# Nanobody variants against UDP-glucose 4-epimerase

Our target was UDP-glucose 4-epimerase from Burkholderiaceae.

Target sequence: MALSGKVNDGDWSVAAVTHQVPGGFDCSIQISHPTPDGVFAHEFRHSSIFPNEREAVLAGLREGMVWVQLKMSKTLSM

Starting nanobody, numbered sequentially along its chain: QLQLVESGGGLVQPGGSLRLSCEASGFTLSDLEVYWYRQAPGKQRELVAFILDDGSTKYADSVKGRFTISRDNAKNTVYLQMNSLRPEDTAIYYCVTLLFEGIEGAGYWGKGTPVTVSS

Predicted structure:
């Protein structure tokens, strides 16, 4: 049974969905955020394997939230 | 009803301090990750700091050394201690956590507490 999670603020969003893999769970992370040229969207797989689905979702969401912050900050500050 | 409520914001002079609170109602924060965000006028909402379930913390570079996030499980509250405040810290501050119901989780945002740093 896959566990999922989502956080968004109206402009950006991060979602994660778990996958059962050998050794535990990882997750797919989907992000979107605005740029001057439109909305950027990207999907990637978390690099770590976790012992349970809750840890995988939380790690995925945290990484996505940090990633969006860095991208939006670079877009504005650079 | 599940709620996060921020409080402790206000008007303060540069160099001053404020302690923000993020208190949960209807659920327990003790095992949850809590994030502080802020949104200044005309800017996008930005991540300020977060605290993990094991107590580890991380801060944006702009606030390192001045802000401290902490947790008081007895009061079901996470705090953001803001010292050496600057005009650029002026923003509405929000807390957010993730709650699971069955196989789905969602981010729960507070309504925000305004902070103004001005002489």
């Amino acid at each position: 049974m896959a566990l999922s999670g989502k956080v968004n603020d109206g402009d950006w969003s991060v979602a994660a969905v778990t996958h059962q893999v050998p050794g535990g769970f990882d997750c797919s992370i989907q992000i979107s955020h605005p740029t001057p040229d439109g909305v950027f969207a990207h999907e990637f797989r978390h690099s770590s394997i976790f012992p349970n689905e809750r840890e995988a979702v939380l790690a995925g969401l945290r990484e996505g939230m940090v990633w969006v912050q860095l991208k939006m900050s670079k877009t504005l500050s650079m | 009803q599940l709620q996060l409520v921020e409080s402790g914001g206000g008007l303060v002079q540069p160099g001053g301090s404020l302690r923000l609170s993020c208190e949960a109602s209807g659920f327990t924060l003790s095992d949850l990750e809590v994030y502080w965000y802020r949104q200044a006028p005309g800017k996008q909402r930005e991540l300020v700091a977060f605290i993990l379930d094991d107590g580890s913390t991380k801060y944006a570079d702009s606030v390192k050394g001045r802000f401290t996030i902490s947790r008081d499980n007895a009061k079901n509250t996470v705090y953001l201690q803001m010292n050496s405040l600057r005009p650029e810290d002026t923003a509405i501050y929000y807390c957010v956590t993730l709650l699971f119901e069955g196989i789905e989780g969602a981010g729960y945002w507070g309504k925000g507490t305004p902070v103004t740093v001005s002489s």

Every structure and binding outcome here came from computational prediction, and none was measured.

## Trial 1: L98->F

Let's begin in the binder's CDR3 loop with L98->F. The leucine rested against the target's helical residues L58 and L61. This edit was computed to be strongly unfavorable, so the starting design remained the running best. No reliable binding pose emerged, perhaps because the ring was too bulky for that space.

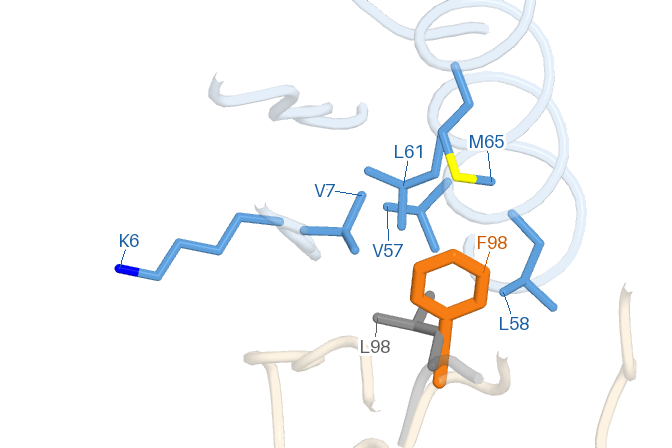
L98->F near target L58, L61 and M65, with the old side chain gray, the new one orange and target residues blue. Each close-up shows one of several predicted models, with close polar atoms joined by dashes; a bond that most other predictions lack is treated as absent in the text.

## Trial 2: A106->Y

Further along CDR3, A106->Y replaced an alanine that only grazed target K6. The variant was superior by the score and became the running best. Yet tyrosine also just brushed K6, so the contacts did not explain the gain.

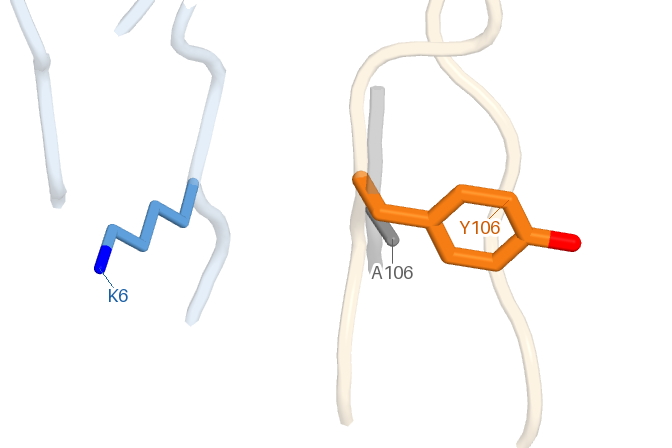
A106->Y beside target K6.

## Trial 3: Y106->P

Next, Y106->P exchanged that same tyrosine, with its light touch on target K6, for proline. Binding was predicted to weaken sharply, and Y106 stayed. The binder could not be placed with confidence. Proline restricts the backbone, and it may have distorted binder G105 and G107, both hydrogen-bonded to a target strand.

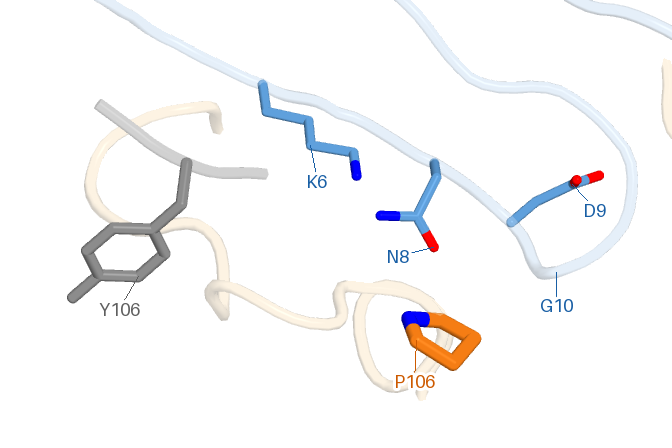
Y106->P laid onto the earlier pose, near target K6, N8 and D9.

## Trial 4: F100->L

Now consider F100->L in CDR3, where phenylalanine lay against target L3, R54, V57 and L58. The result was far inferior to the running best by the score, with no dependable pose. Leucine is hydrophobic too, so the shape of the side chain probably mattered here.

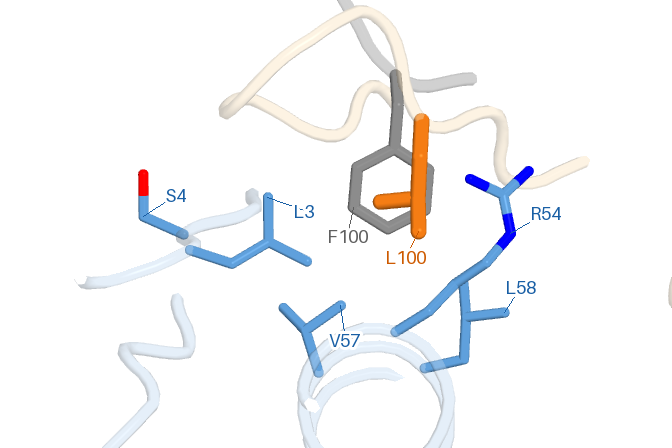
F100->L among target L3, R54, V57 and L58.

## Trial 5: L98->P

L98->P altered the binder leucine that, in the running best, touched target V7, L58 and L61. The edit was computed to be highly unfavorable and was dropped. No convincing complex formed in the model. Proline plausibly gave up the leucine's reach while also straining the base of CDR3.

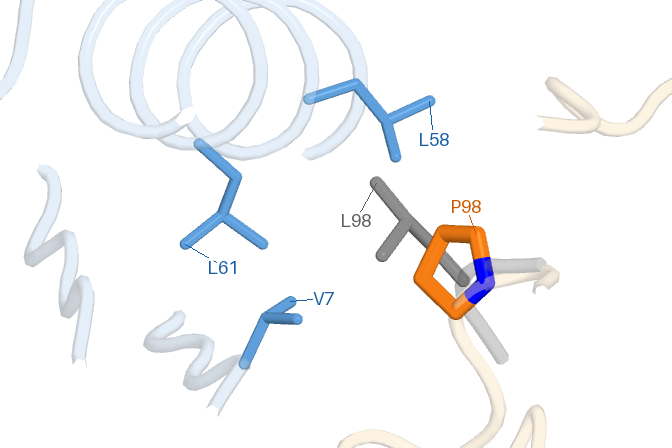
L98->P overlaid on the earlier pose, with target V7, L58 and L61.

## Trial 6: G105->E

With G105->E, a side chain appeared at a CDR3 position whose backbone paired with those of target S4 and K6. This was predicted to weaken binding greatly, so glycine remained. The pose became uncertain. One possible reason was the cost of burying a charge near hydrophobic target residues such as L61.

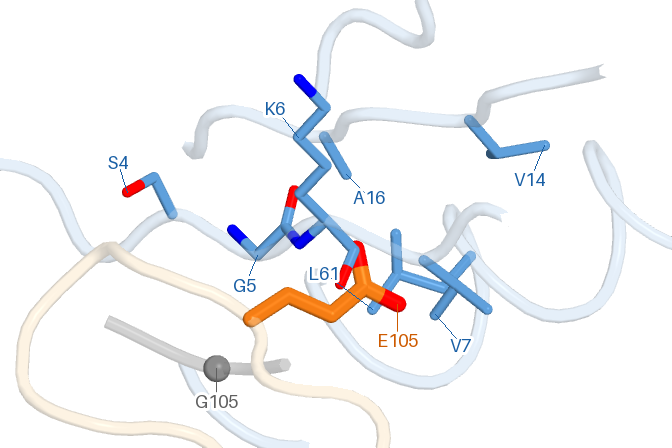
G105->E placed on the earlier pose, near target S4, K6 and L61.

## Trial 7: I103->R

Still in CDR3, I103->R replaced an isoleucine that leaned on target M1 and bonded backbone to backbone with target S4. The edit was predicted to strengthen binding, and it joined Y106 in the running best.

Arginine kept the S4 bond, hydrogen-bonded to the M1 backbone, packed against target L3 and formed a salt bridge with target E53. That charge pairing likely helped outweigh the loss of packing between binder W109 and target N8.

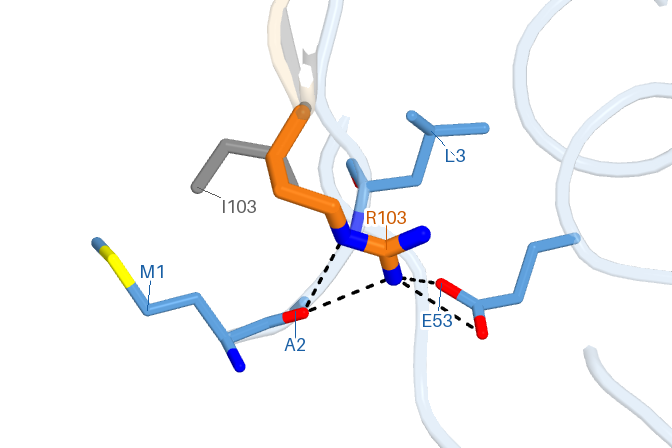
I103->R with target M1, L3 and E53.

## Trial 8: L52->W

Over in CDR2, L52->W enlarged a leucine that sat against target R62. By the score, this variant was far inferior, and it was set aside. Tryptophan hardly reached R62. Although binder E33 gained contact with target L58 and binder R103 gained a hydrogen bond to target S4, binder L98 and F100 both lost L58. The large ring apparently disturbed the neighboring hydrophobic packing.

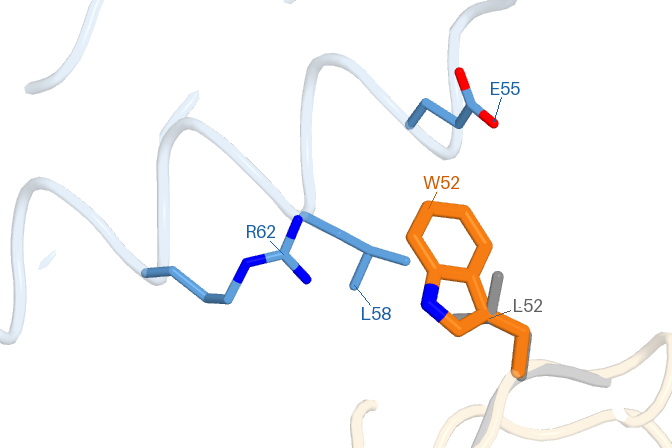
L52->W near target E55, L58 and R62, with the old binder laid onto the new pose.

## Trial 9: R103->Y

R103->Y replaced the CDR3 arginine that engaged target M1, L3, S4 and E53. It was computed to be unfavorable, so arginine stayed. Tyrosine still touched M1 and L3 and kept the backbone bond to S4. But notice what went missing: the E53 salt bridge and the hydrogen bond to M1. Those polar contacts were probably arginine's advantage.

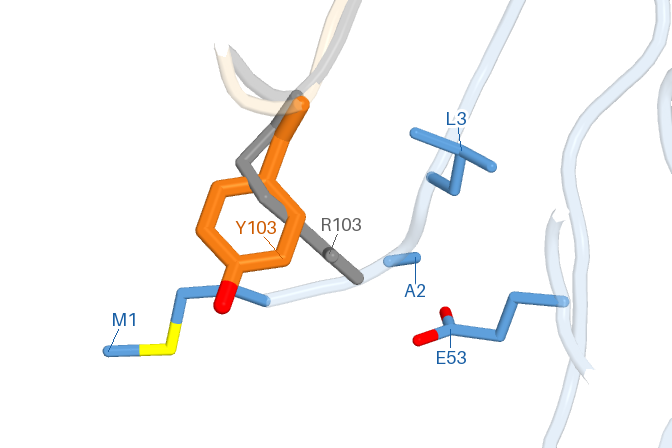
R103->Y beside target M1, L3 and E53.

## Trial 10: F50->A

In CDR2, F50->A removed a ring that lay across target R62 and V66. A large weakening of binding was predicted, and the edit was discarded.

Alanine made no consistent target contact, and the pose shifted. Binder E33 switched its salt bridge from target R62 to R54, binder Y35 left target R62 and M65 for L58, and binder Y37 picked up R62. The ring seemed to have held the nanobody in register along the helix.

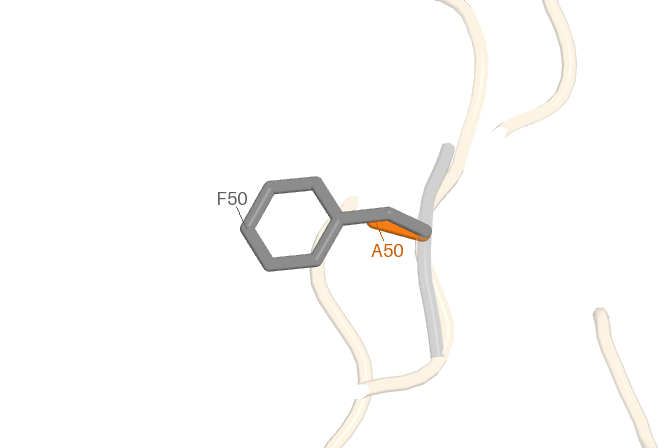
F50->A with the old binder laid onto the new pose and no target residue close enough to draw.

## Trial 11: G102->F

G102->F put a ring on a CDR3 glycine that only skimmed target L3. Against the running best, it was computed to be very unfavorable and yielded no trustworthy pose. So faint a contact could not explain that, though the loop may have needed glycine's flexibility to turn.

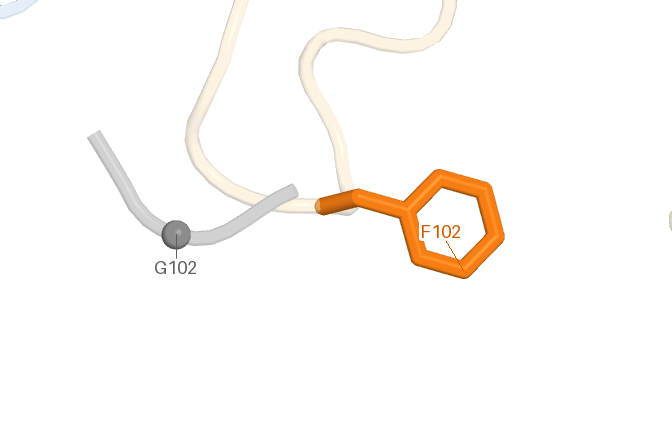
G102->F overlaid on the earlier pose, with no target residue near enough to show.

## Trial 12: G107->Q

G107->Q changed another CDR3 glycine, this one bonded through its backbone to that of target K6. The variant was much inferior by the score and was not kept.

Glutamine touched target V7 and hydrogen-bonded to the backbone of target N8, but the K6 bond disappeared. Binder K58 and D61 reached target M78 and S77, respectively, while binder Y37 lost target W12 and binder Q44 lost target M72 and L76. Making room for the side chain probably cost both strand pairing and framework packing.

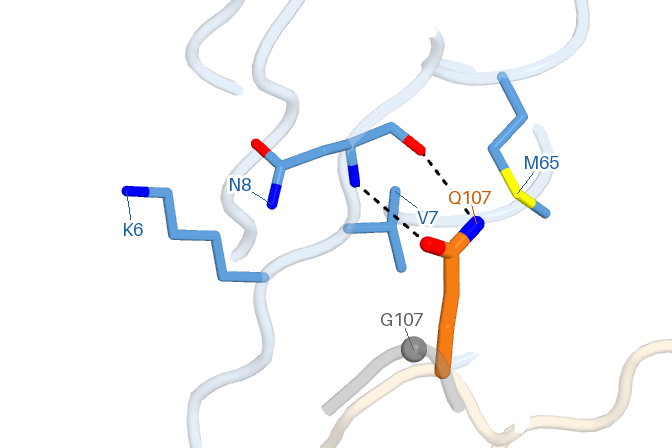
G107->Q with target K6, V7, N8 and M65.

## Trial 13: F100->H

F100->H substituted histidine for the binder ring that covered target L3, R54, V57 and L58. Binding was predicted to weaken severely, leaving the running best unchanged. The model offered no firm placement. A smaller, more polar ring presumably suited this mostly hydrophobic patch poorly.

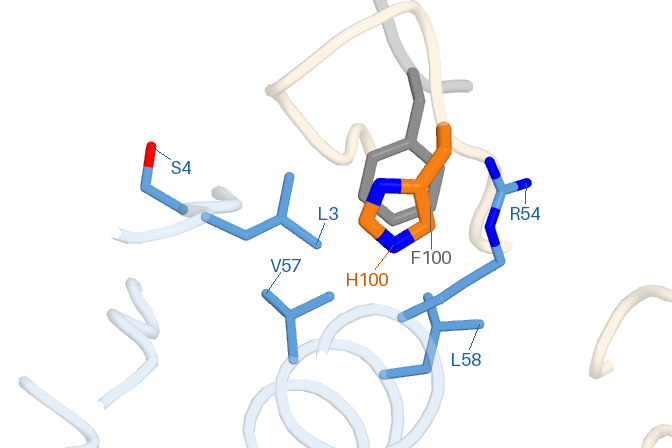
F100->H near target L3, R54, V57 and L58.

## Trial 14: E33->R

In CDR1, E33->R replaced the glutamate that formed a salt bridge with target R62. This edit was computed to be strongly unfavorable, and glutamate was retained. There was no reliable pose to inspect, but the likely cause was simple: an attraction had become a repulsion between positive charges.

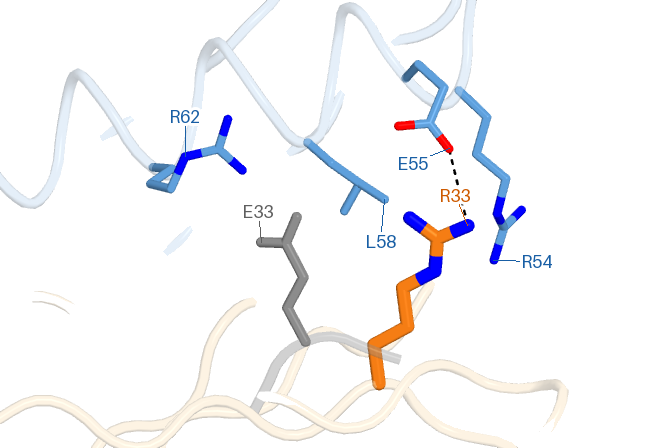
E33->R with target R54, E55, L58 and R62.

## Trial 15: F100->E

Back in CDR3, F100->E placed glutamate where phenylalanine met target L3, R54, V57 and L58. The variant was far inferior by the score and went no further. Its binding pose was unresolved. Any attraction to R54 was probably too little to repay putting a charge against the hydrophobic residues.

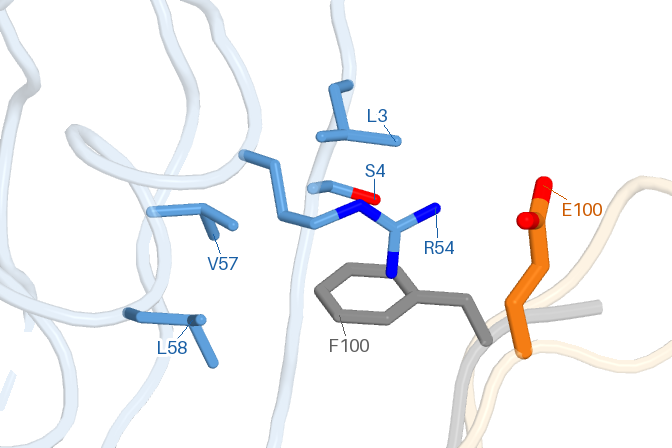
F100->E laid onto the earlier pose, among target L3, R54, V57 and L58.

## Trial 16: F100->I

F100->I exchanged the same binder phenylalanine, still against target L3, R54, V57 and L58, for isoleucine. Predicted binding was essentially unchanged, and the running best kept F100.

Isoleucine held L3, R54 and L58, though not V57, and binder L98 gained target M65. An aromatic ring therefore seemed dispensable. Recall how badly leucine fared: isoleucine branches closer to the backbone, which may have given it a better fit.

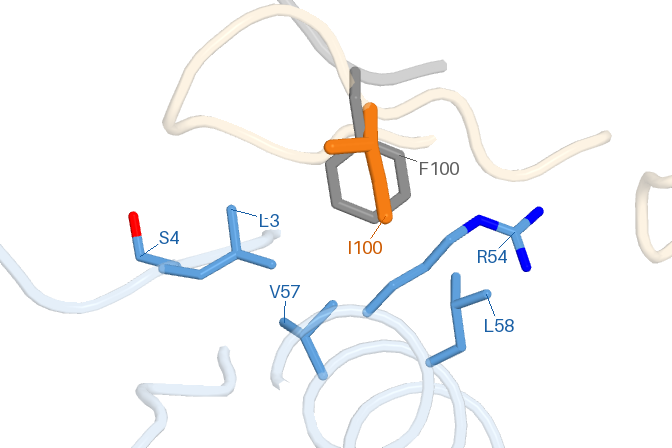
F100->I beside target L3, R54, V57 and L58.

## Trial 17: G105->V

G105->V introduced valine at the CDR3 glycine paired with the backbone of target S4 and K6. It was computed to be favorable and entered the running best.

Both backbone pairings survived, and valine added packing against target V57 and L61, although binder F100 lost target L3. There was apparently room here for a compact hydrophobic group, where the longer, charged glutamate had fared poorly.

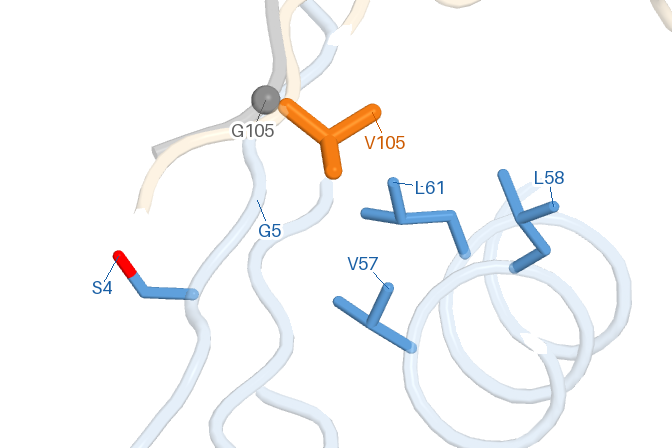
G105->V with target S4, V57 and L61.

## Trial 18: L52->Y

L52->Y put tyrosine in place of the CDR2 leucine resting on target R62. The edit was predicted to weaken binding substantially, so leucine stayed. Tyrosine still touched R62, but packing was lost between binder L47 and target Q69, binder F50 and target V66, and binder V105 and target V57. As with tryptophan, extra bulk seemed to unsettle contacts elsewhere.

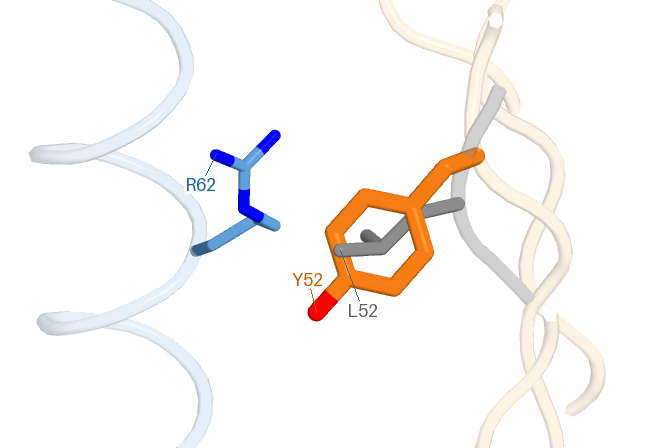
L52->Y beside target R62.

## What this target wants from a binder

The overall best came from trial 17 and carried A106->Y, I103->R and G105->V. It was far superior to the start by the score, with a moderately confident predicted interface.

Final sequence: QLQLVESGGGLVQPGGSLRLSCEASGFTLSDLEVYWYRQAPGKQRELVAFILDDGSTKYADSVKGRFTISRDNAKNTVYLQMNSLRPEDTAIYYCVTLLFEGREVYGYWGKGTPVTVSS

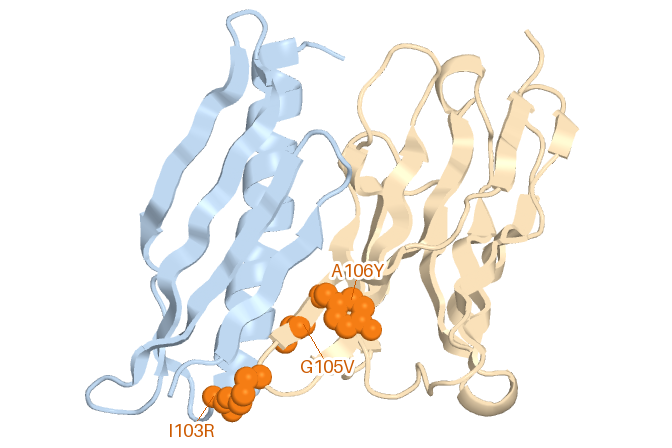
The whole final complex, with the target pale blue, the binder pale orange and side chains that differ from the start as orange spheres.

So what should you take away? In CDR3, the predictions favored backbone pairing from binder positions 103, 105 and 107 to target S4 and K6. They preferred arginine at 103 to reach target E53, valine at 105 against target V57 and L61, and glycine at 102 and 107. Tyrosine was favored at 106 for no clear structural reason. The hydrophobic face of the target helix suited binder L98, together with phenylalanine or isoleucine at 100.

Around target R62, the predictions favored an acidic binder E33, the ring of F50 and the modest bulk of L52. Binder Y35 and framework residues Y37, Q44, R45, L47 and W109 completed the modelled interface, but were never edited.

The binder edits to avoid, by these predictions, were aromatic rings at 52, 98 or 102, proline at 98 or 106, glutamate at 100 or 105, leucine or histidine at 100, tyrosine in place of R103, glutamine at 107, alanine at 50 and a reversed charge at 33.